Target, a DUF1877 family protein from Bacillales: MGHDISSYNEMGQEIGYIRFTKGDMLAPLFYDLFDANEYYAGVSGTGEVATLPLIQIKKALAAYSKLQAKDFGNKGNQEFLLWQREEMAKFINSCLQTARKEGAVNVFFG

Starting minibinder, 63 residues: GSLPPAEREAYLAEALAIVAAGGTPPKPEGLTYDDFLEVFRKARKLVGDRLFERFMREMMRFF

Co-folded model of the target and the binder:
């Protein structure tokens, strides 16, 4: 299991992807950023697609920008945690770029 | 336990070659999460961003 999260433009092209392994403590954090806890099923997402409007993506970036190092945890490999942190930012930014053009993005919470 | 370093290195080389060719690497039998973290660190230094992202997408699906 694990969380496979992908975003799509209005043409159905994948514009972003991120994965959290089973039990990864960063997964709940990521769902919180998007106010998407209804799509969180524990060891995975619900397998549903949410349409996230631009304003919601902007809120996710703002919430991400307020995170401190402690919010990402101090356990495990620090280089990997930094990479995952960068991946979260890349996902949010690709969503922003698309939502600015199209008004929203579709996100699959797998 | 973890894989011997030589087996871990052999797997990394094989998996990178497969992903570079557009394939799906084999599931890493016996590769622990700690082994994966070492493979991650080495792969990140060995290849460019595009290949690394493709490699990580495949590897993360095993865990």
């Amino acid at each position: 299991m694990g969380h496979d999260i992908s975003s799509y433009n209005e043409m159905g092209q994948e514009i972003g992807y991120i994965r959290f392994t089973k039990g990864d403590m960063l997964a709940p954090l990521f769902y919180d950023l998007f106010d998407a806890n209804e799509y969180y099923a524990g060891v995975s997402g619900t397998g549903e697609v949410a349409t996230l409007p631009l304003i919601q993506i902007k809120k996710a970036l703002a919430a991400y920008s307020k995170l401190q190092a402690k919010d990402f945890g101090n356990k495990g490999n620090q280089e990997f945690l930094l990479w995952q942190r960068e991946e979260m930012a890349k996902f949010i930014n690709s969503c922003l770029q698309t939502a600015r053009k199209e008004g929203a993005v579709n996100v699959f919470f797998g | 336990g973890s894989l011997p370093p030589a087996e871990r290195e052999a797997y990394l080389a094989e998996a990178l070659a497969i992903v570079a060719a557009g394939g799906t690497p084999p599931k890493p039998e016996g590769l622990t999460y700690d082994d994966f973290l070492e493979v991650f660190r080495k792969a990140r230094k060995l290849v460019g961003d595009r290949l690394f992202e493709r490699f990580m997408r495949e590897m993360m699906r095993f865990f």

The site centers on the target's helical Phe80 and Trp83, with Asn77, Glu79, Glu86, Glu87 and Lys90 around them. It extends to strand residues Asp4, Tyr17 and Arg19 and loop residues Glu14, Thr21 and Lys22. The binder meets it with its second and third helices and its C-terminal residue.

All structures and binding outcomes here come from computation, not measurement. Each trial mutates the parent sequence, the best binder up to that point.

## Trial 1: position 52

Following Phe52→Trp, the complex is predicted to be much less stable. Phe52, in the binder's third helix, rests against target Trp83, and the variant has no reliable pose. The larger indole may not fit beside the target's own. The parent sequence stays.

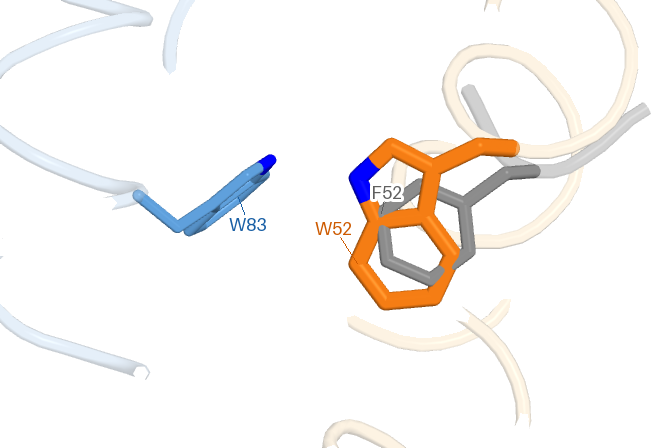
Phe52→Trp beside target Trp83, with the old side chain gray, the new one orange and target residues blue. Only one of the repeated predictions is pictured each time, with dashes for its possible hydrogen bonds; the description keeps to bonds found in a majority of the models.

## Trial 2: position 56

Met56→Phe appears to impair predicted binding severely, and is dropped. This third-helix methionine packs against both Phe80 and Trp83 of the target. The variant cannot be placed with confidence, but a flexible chain plausibly follows these rings better than a rigid phenyl group does.

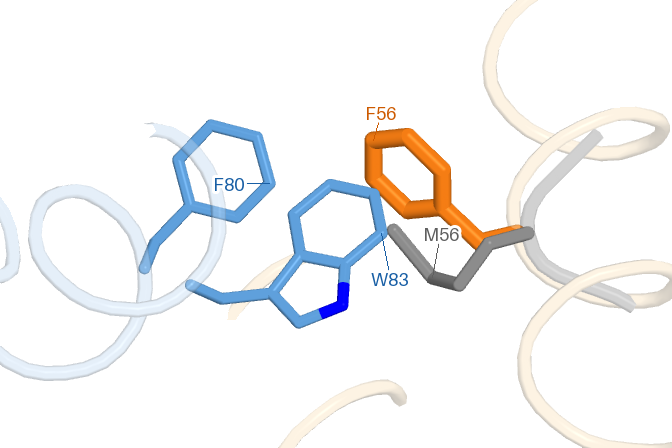
Met56→Phe, overlaid on the parent's pose, with target Phe80 and Trp83.

## Trial 3: position 63

With Phe63→Tyr, computed binding comes out weaker than for the parent sequence, which is kept. The binder's terminal Phe63 lies against target Thr21 and forms a backbone hydrogen bond with target Lys22. Adding just a hydroxyl leaves the pose uncertain, suggesting a preference for a wholly nonpolar ring.

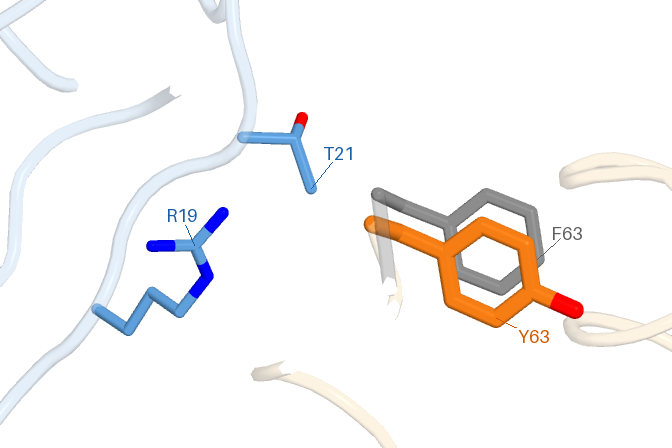
Phe63→Tyr near target Arg19 and Thr21.

## Trial 4: position 61

Following Arg61→Pro, the modelled complex is far less stable, with no dependable pose. Arg61, late in the third helix, forms a salt bridge with target Asp4. Proline removes that charge and lacks a backbone NH, so it may also distort the helix next to binder Met60 and Phe63. It is discarded.

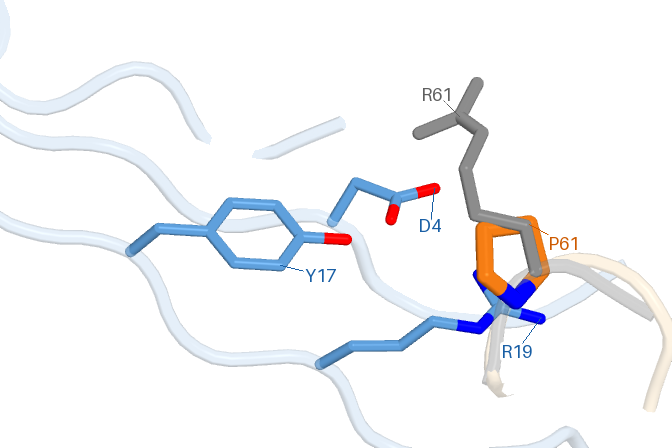
Arg61→Pro with target Asp4, Tyr17 and Arg19.

## Trial 5: positions 44, 52 and 61

Arg44→Gln/Phe52→Leu/Arg61→Lys appears to have almost no effect on predicted binding. In the second helix, Arg44 packs on target Trp83 and pairs with target Glu86, whereas Gln44 only grazes the target's Glu79 and Trp83. Leu52 just brushes Trp83, and Lys61 trades the Asp4 salt bridge for a faint contact with target Arg19. Binder Met60 also loses target Thr21.

These losses do not explain the even outcome, though they suggest that the three original side chains are not essential. The parent sequence is unchanged.

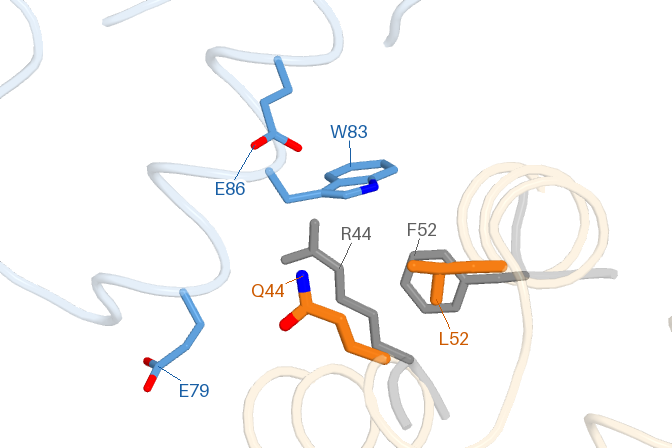
Arg44→Gln and Phe52→Leu with target Glu79, Trp83 and Glu86.

## Trial 6: positions 33, 57 and 63

With Tyr33→Met/Arg57→Tyr/Phe63→His, predicted binding is much weaker than for the parent sequence, and no trustworthy pose emerges. Tyr33, in the second helix, only skims target Phe80. Arg57, in the third, pairs with target Glu14 and packs on target Tyr17, and tyrosine cannot supply its charge. Histidine makes the ring at target Thr21 more polar. Any of these could contribute, and none is kept.

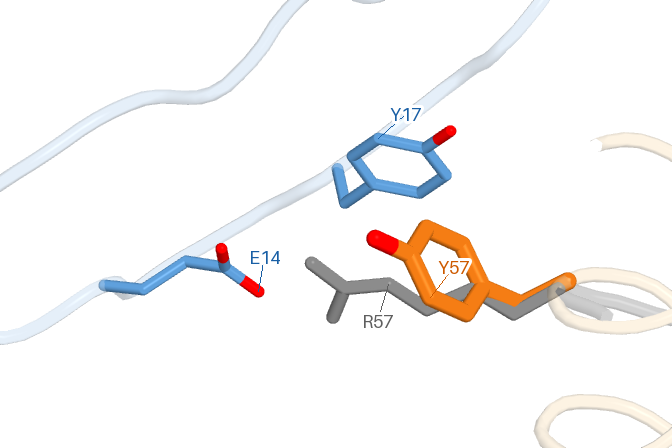
Arg57→Tyr, overlaid on the parent's pose, with target Glu14 and Tyr17.

## Trial 7: position 60

Following Met60→Tyr, the complex is expected to be less stable. Met60, in the third helix, packs on the target's Arg19, Thr21 and Phe80, and hydrogen-bonds to Arg19 through a backbone contact. The variant's placement is uncertain; a stiff phenol may fit poorly where strand, loop and helix meet. Methionine stays.

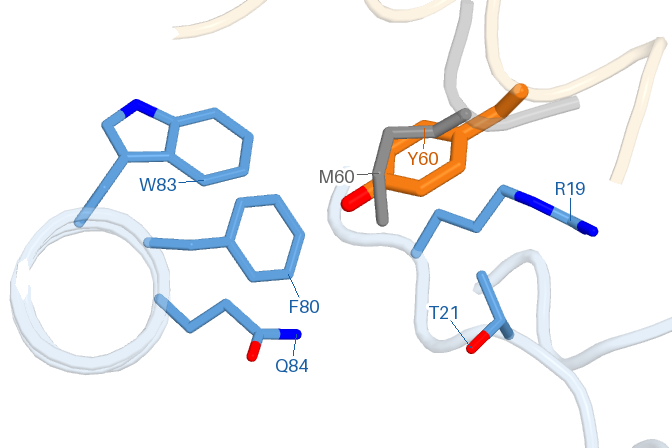
Met60→Tyr among target Arg19, Thr21, Phe80, Trp83 and Gln84.

## Trial 8: position 40

Phe40→Asn appears to weaken computed binding sharply, leaving no credible pose. From the second helix, Phe40 covers the target's Glu79, Phe80 and Trp83. A small polar amide probably cannot replace so much nonpolar surface, and the mutation is dropped.

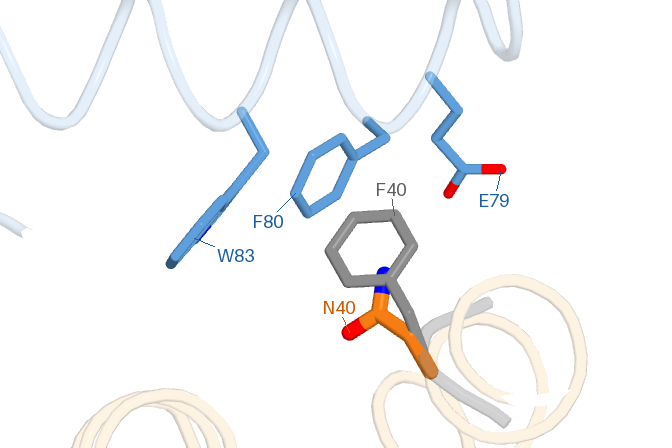
Phe40→Asn, overlaid on the parent's pose, with target Glu79, Phe80 and Trp83.

## Trial 9: position 39

With Val39→Leu, predicted binding comes out stronger, and the variant becomes the parent sequence. Neither side chain at this second-helix position makes steady contact with the target. Elsewhere, binder Arg44 gains a salt bridge with target Glu79, while binder Met60 loses target Thr21. The benefit is presumably indirect: leucine favors helices more than valine does and may help seat this one.

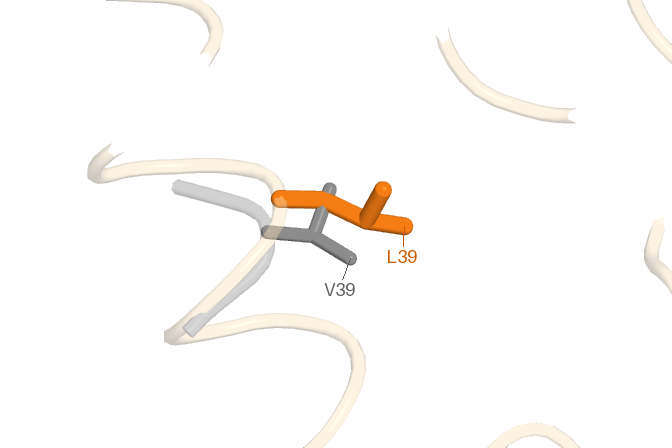
Val39→Leu, with no target residue near enough to draw.

## Trial 10: position 63

Following Phe63→Gln, the predicted complex is much less stable and its pose unresolved. The ring that lies on target Thr21 gives way to a flexible amide. As with tyrosine, added polarity seems unwelcome, and losing the ring may compound the cost. Phe63 remains.

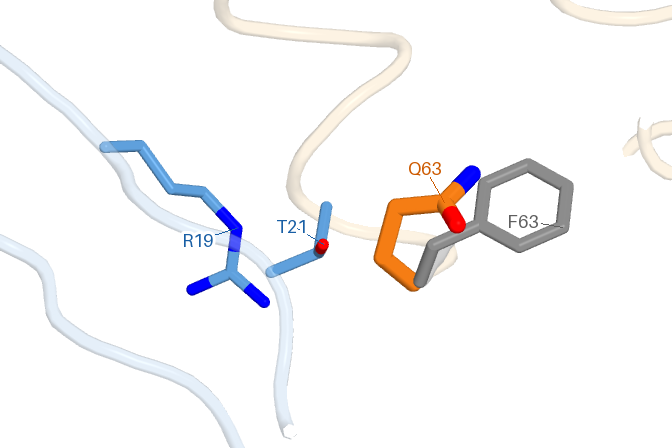
Phe63→Gln, overlaid on the parent's pose, with target Arg19 and Thr21.

## Trial 11: positions 33 and 61

Tyr33→Val/Arg61→Asp appears to impair modelled binding greatly, with no reliable pose. In this parent, Tyr33 grazes target Phe80, and Arg61 only brushes the target's Asp4, Tyr17 and Arg19. Valine shortens the reach toward Phe80, and aspartate could be repelled by Asp4. Both are also poor helix formers. Their effects cannot be separated, and neither is kept.

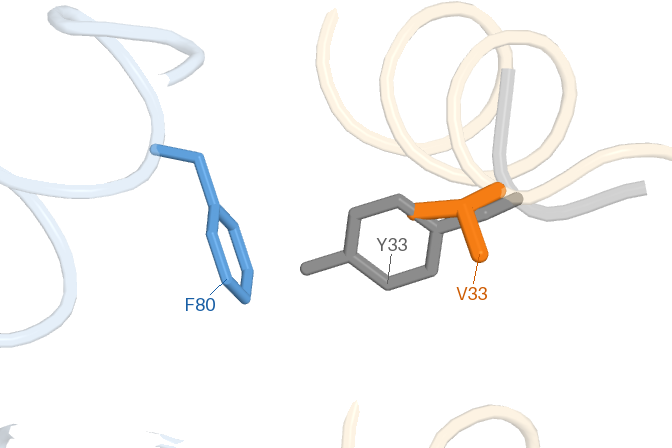
Tyr33→Val, overlaid on the parent's pose, with target Phe80.

## Trial 12: positions 36, 57 and 60

With Phe36→Leu/Arg57→Ala/Met60→Leu, computed binding is far weaker than for the parent sequence, which stands. Phe36, in the second helix, packs on target Phe80. Arg57 holds the target's Glu14 and Tyr17, and Met60 now spans its Arg19, Phe80 and Trp83. The variant has no convincing pose. Together, the mutations remove a ring, a charge and a flexible chain, so no single cause can be assigned.

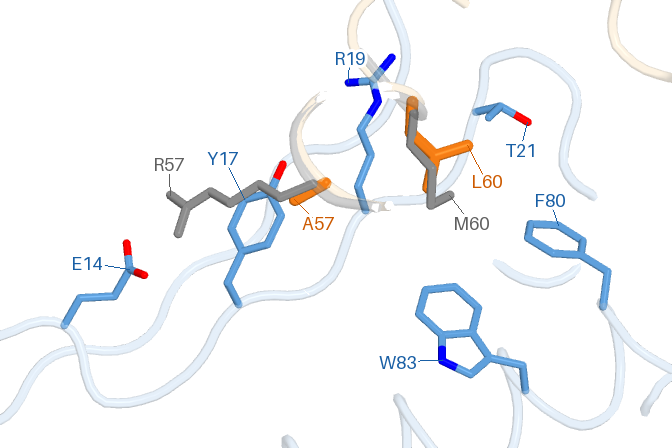
Met60→Leu and Arg57→Ala, overlaid on the parent's pose, with target Glu14, Tyr17, Arg19, Thr21, Phe80 and Trp83.

## Trial 13: position 53

Following Glu53→Arg, the complex is predicted to be more stable. Glu53, in the third helix, pairs with target Lys90 but sits close to the like-charged target Glu87. Arginine reverses this, pairing with Glu87 while lying near Lys90. Binder Asp49 picks up a salt bridge with Lys90, so both target charges now have partners, a likely reason for the gain. Arg53 joins the parent sequence.

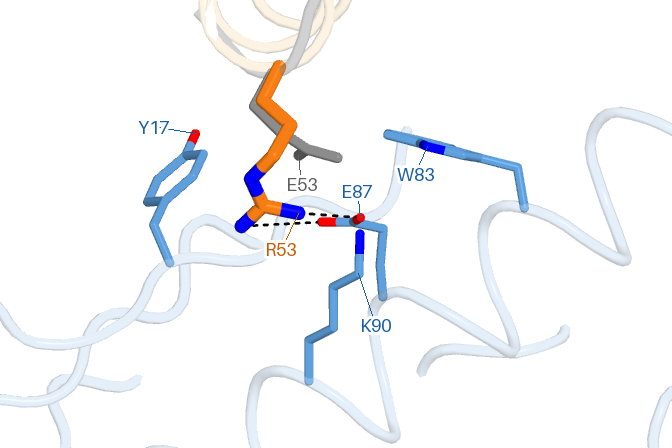
Glu53→Arg with target Tyr17, Trp83, Glu87 and Lys90.

## Trial 14: positions 2 and 33

Ser2→Pro/Tyr33→Phe appears to improve predicted binding, and both mutations are carried forward. Position 2, in the binder's N-terminal loop, has no lasting target contact before or after. Tyr33 only skims the target's Thr21 and Phe80, whereas Phe33 packs against Phe80. Removing the hydroxyl plausibly suits this nonpolar patch, although a contribution from proline cannot be excluded.

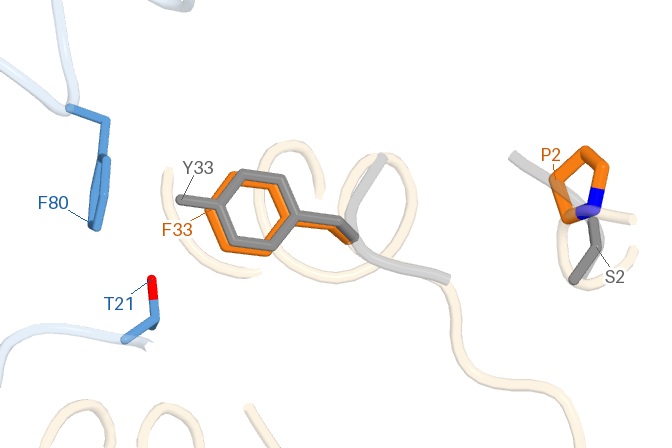
Tyr33→Phe and Ser2→Pro, shown with target Thr21 and Phe80.

## Trial 15: positions 32, 49 and 61

With Thr32→Ser/Asp49→Glu/Arg61→Leu, modelled binding comes out stronger, and all three enter the parent sequence. Loop position 32 makes no steady target contact with either residue. In the third helix, Glu49 keeps the salt bridge with target Lys90 but comes near the like-charged target Glu87. Leu61 packs on target Arg19, which Arg61 only brushed. Leucine may suit the aliphatic stem of Arg19 better than another cation does, but the gain belongs to the set.

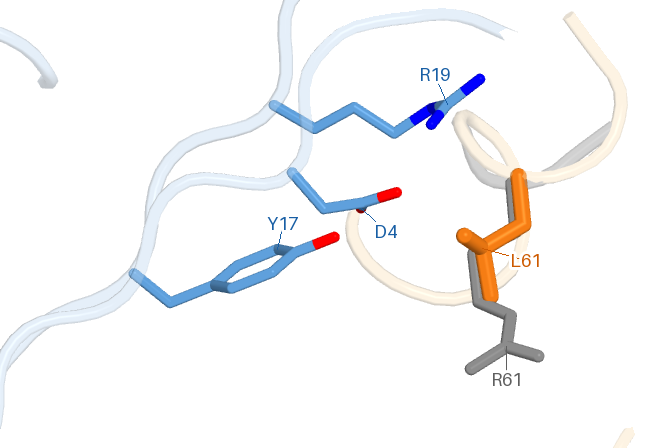
Arg61→Leu with target Asp4, Tyr17 and Arg19.

## Trial 16: position 56

Following Met56→Phe in this newer parent, the computed complex is again much less stable. This time a pose is available, and Phe56 packs on the target's Phe80 and Trp83 just as methionine does. However, binder Met60 shifts from target Trp83 to target Thr21, and binder Phe63 loses its backbone hydrogen bond with target Lys22. The bulkier ring seems to keep its own contacts at its neighbors' expense. Met56 stays.

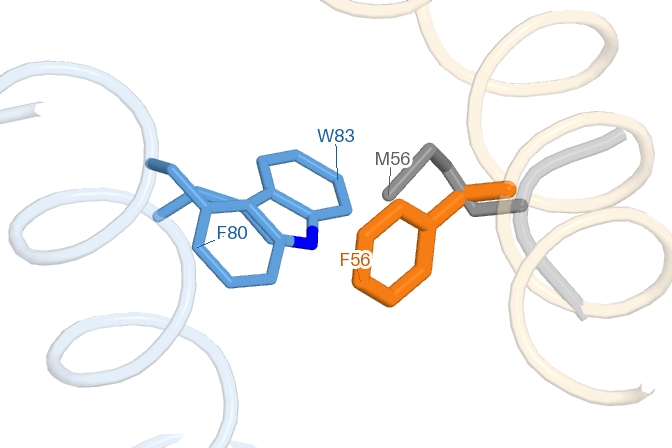
Met56→Phe against target Phe80 and Trp83.

## The best design and what the target wants

The best design comes from trial 15: GPLPPAEREAYLAEALAIVAAGGTPPKPEGLSFDDFLELFRKARKLVGERLFRRFMREMMLFF

It carries Ser2→Pro/Thr32→Ser/Tyr33→Phe/Val39→Leu/Asp49→Glu/Glu53→Arg/Arg61→Leu. It is predicted to bind much more strongly than the starting design, with a confidently modelled interface.

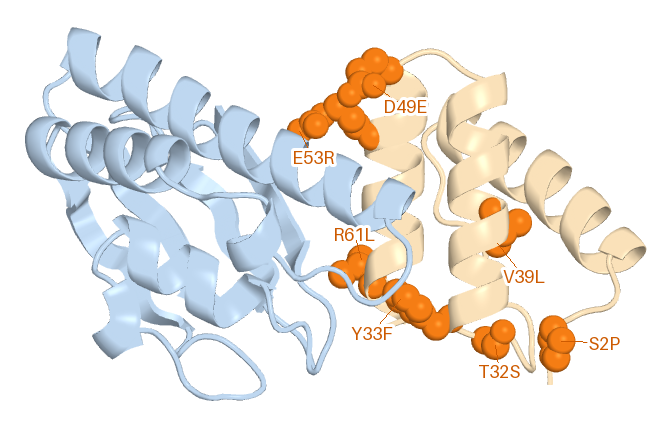
The final complex, with the target pale blue, the binder pale orange and side chains that differ from the start as orange spheres.

The predictions favor a close-fitting nonpolar cover over the target's Phe80 and Trp83, supplied by binder Phe36, Leu37, Phe40, Phe52, Met56 and Met60. They prefer phenylalanine at 40, flexible methionines at 56 and 60, and phenylalanine at 63 against target Thr21. Leucine at 39 helps without steady target contact, while Phe33 and Leu61 are supported only in combination with other mutations.

Around this core, the favored design matches charges. Binder Arg41 and Arg44 pair with target Glu79, and Arg44 also with Glu86, though that arginine seems replaceable. Binder Arg53 pairs with target Glu87, an acid at 49 with target Lys90, and Arg57 with target Glu14.

The predictions disfavor bulkier side chains at binder positions 52, 56 and 60, polar replacements at 40 and 63, and proline at 61. Aspartate at 61 and the loss of Arg57 are also suspect, though each was tried only alongside other mutations.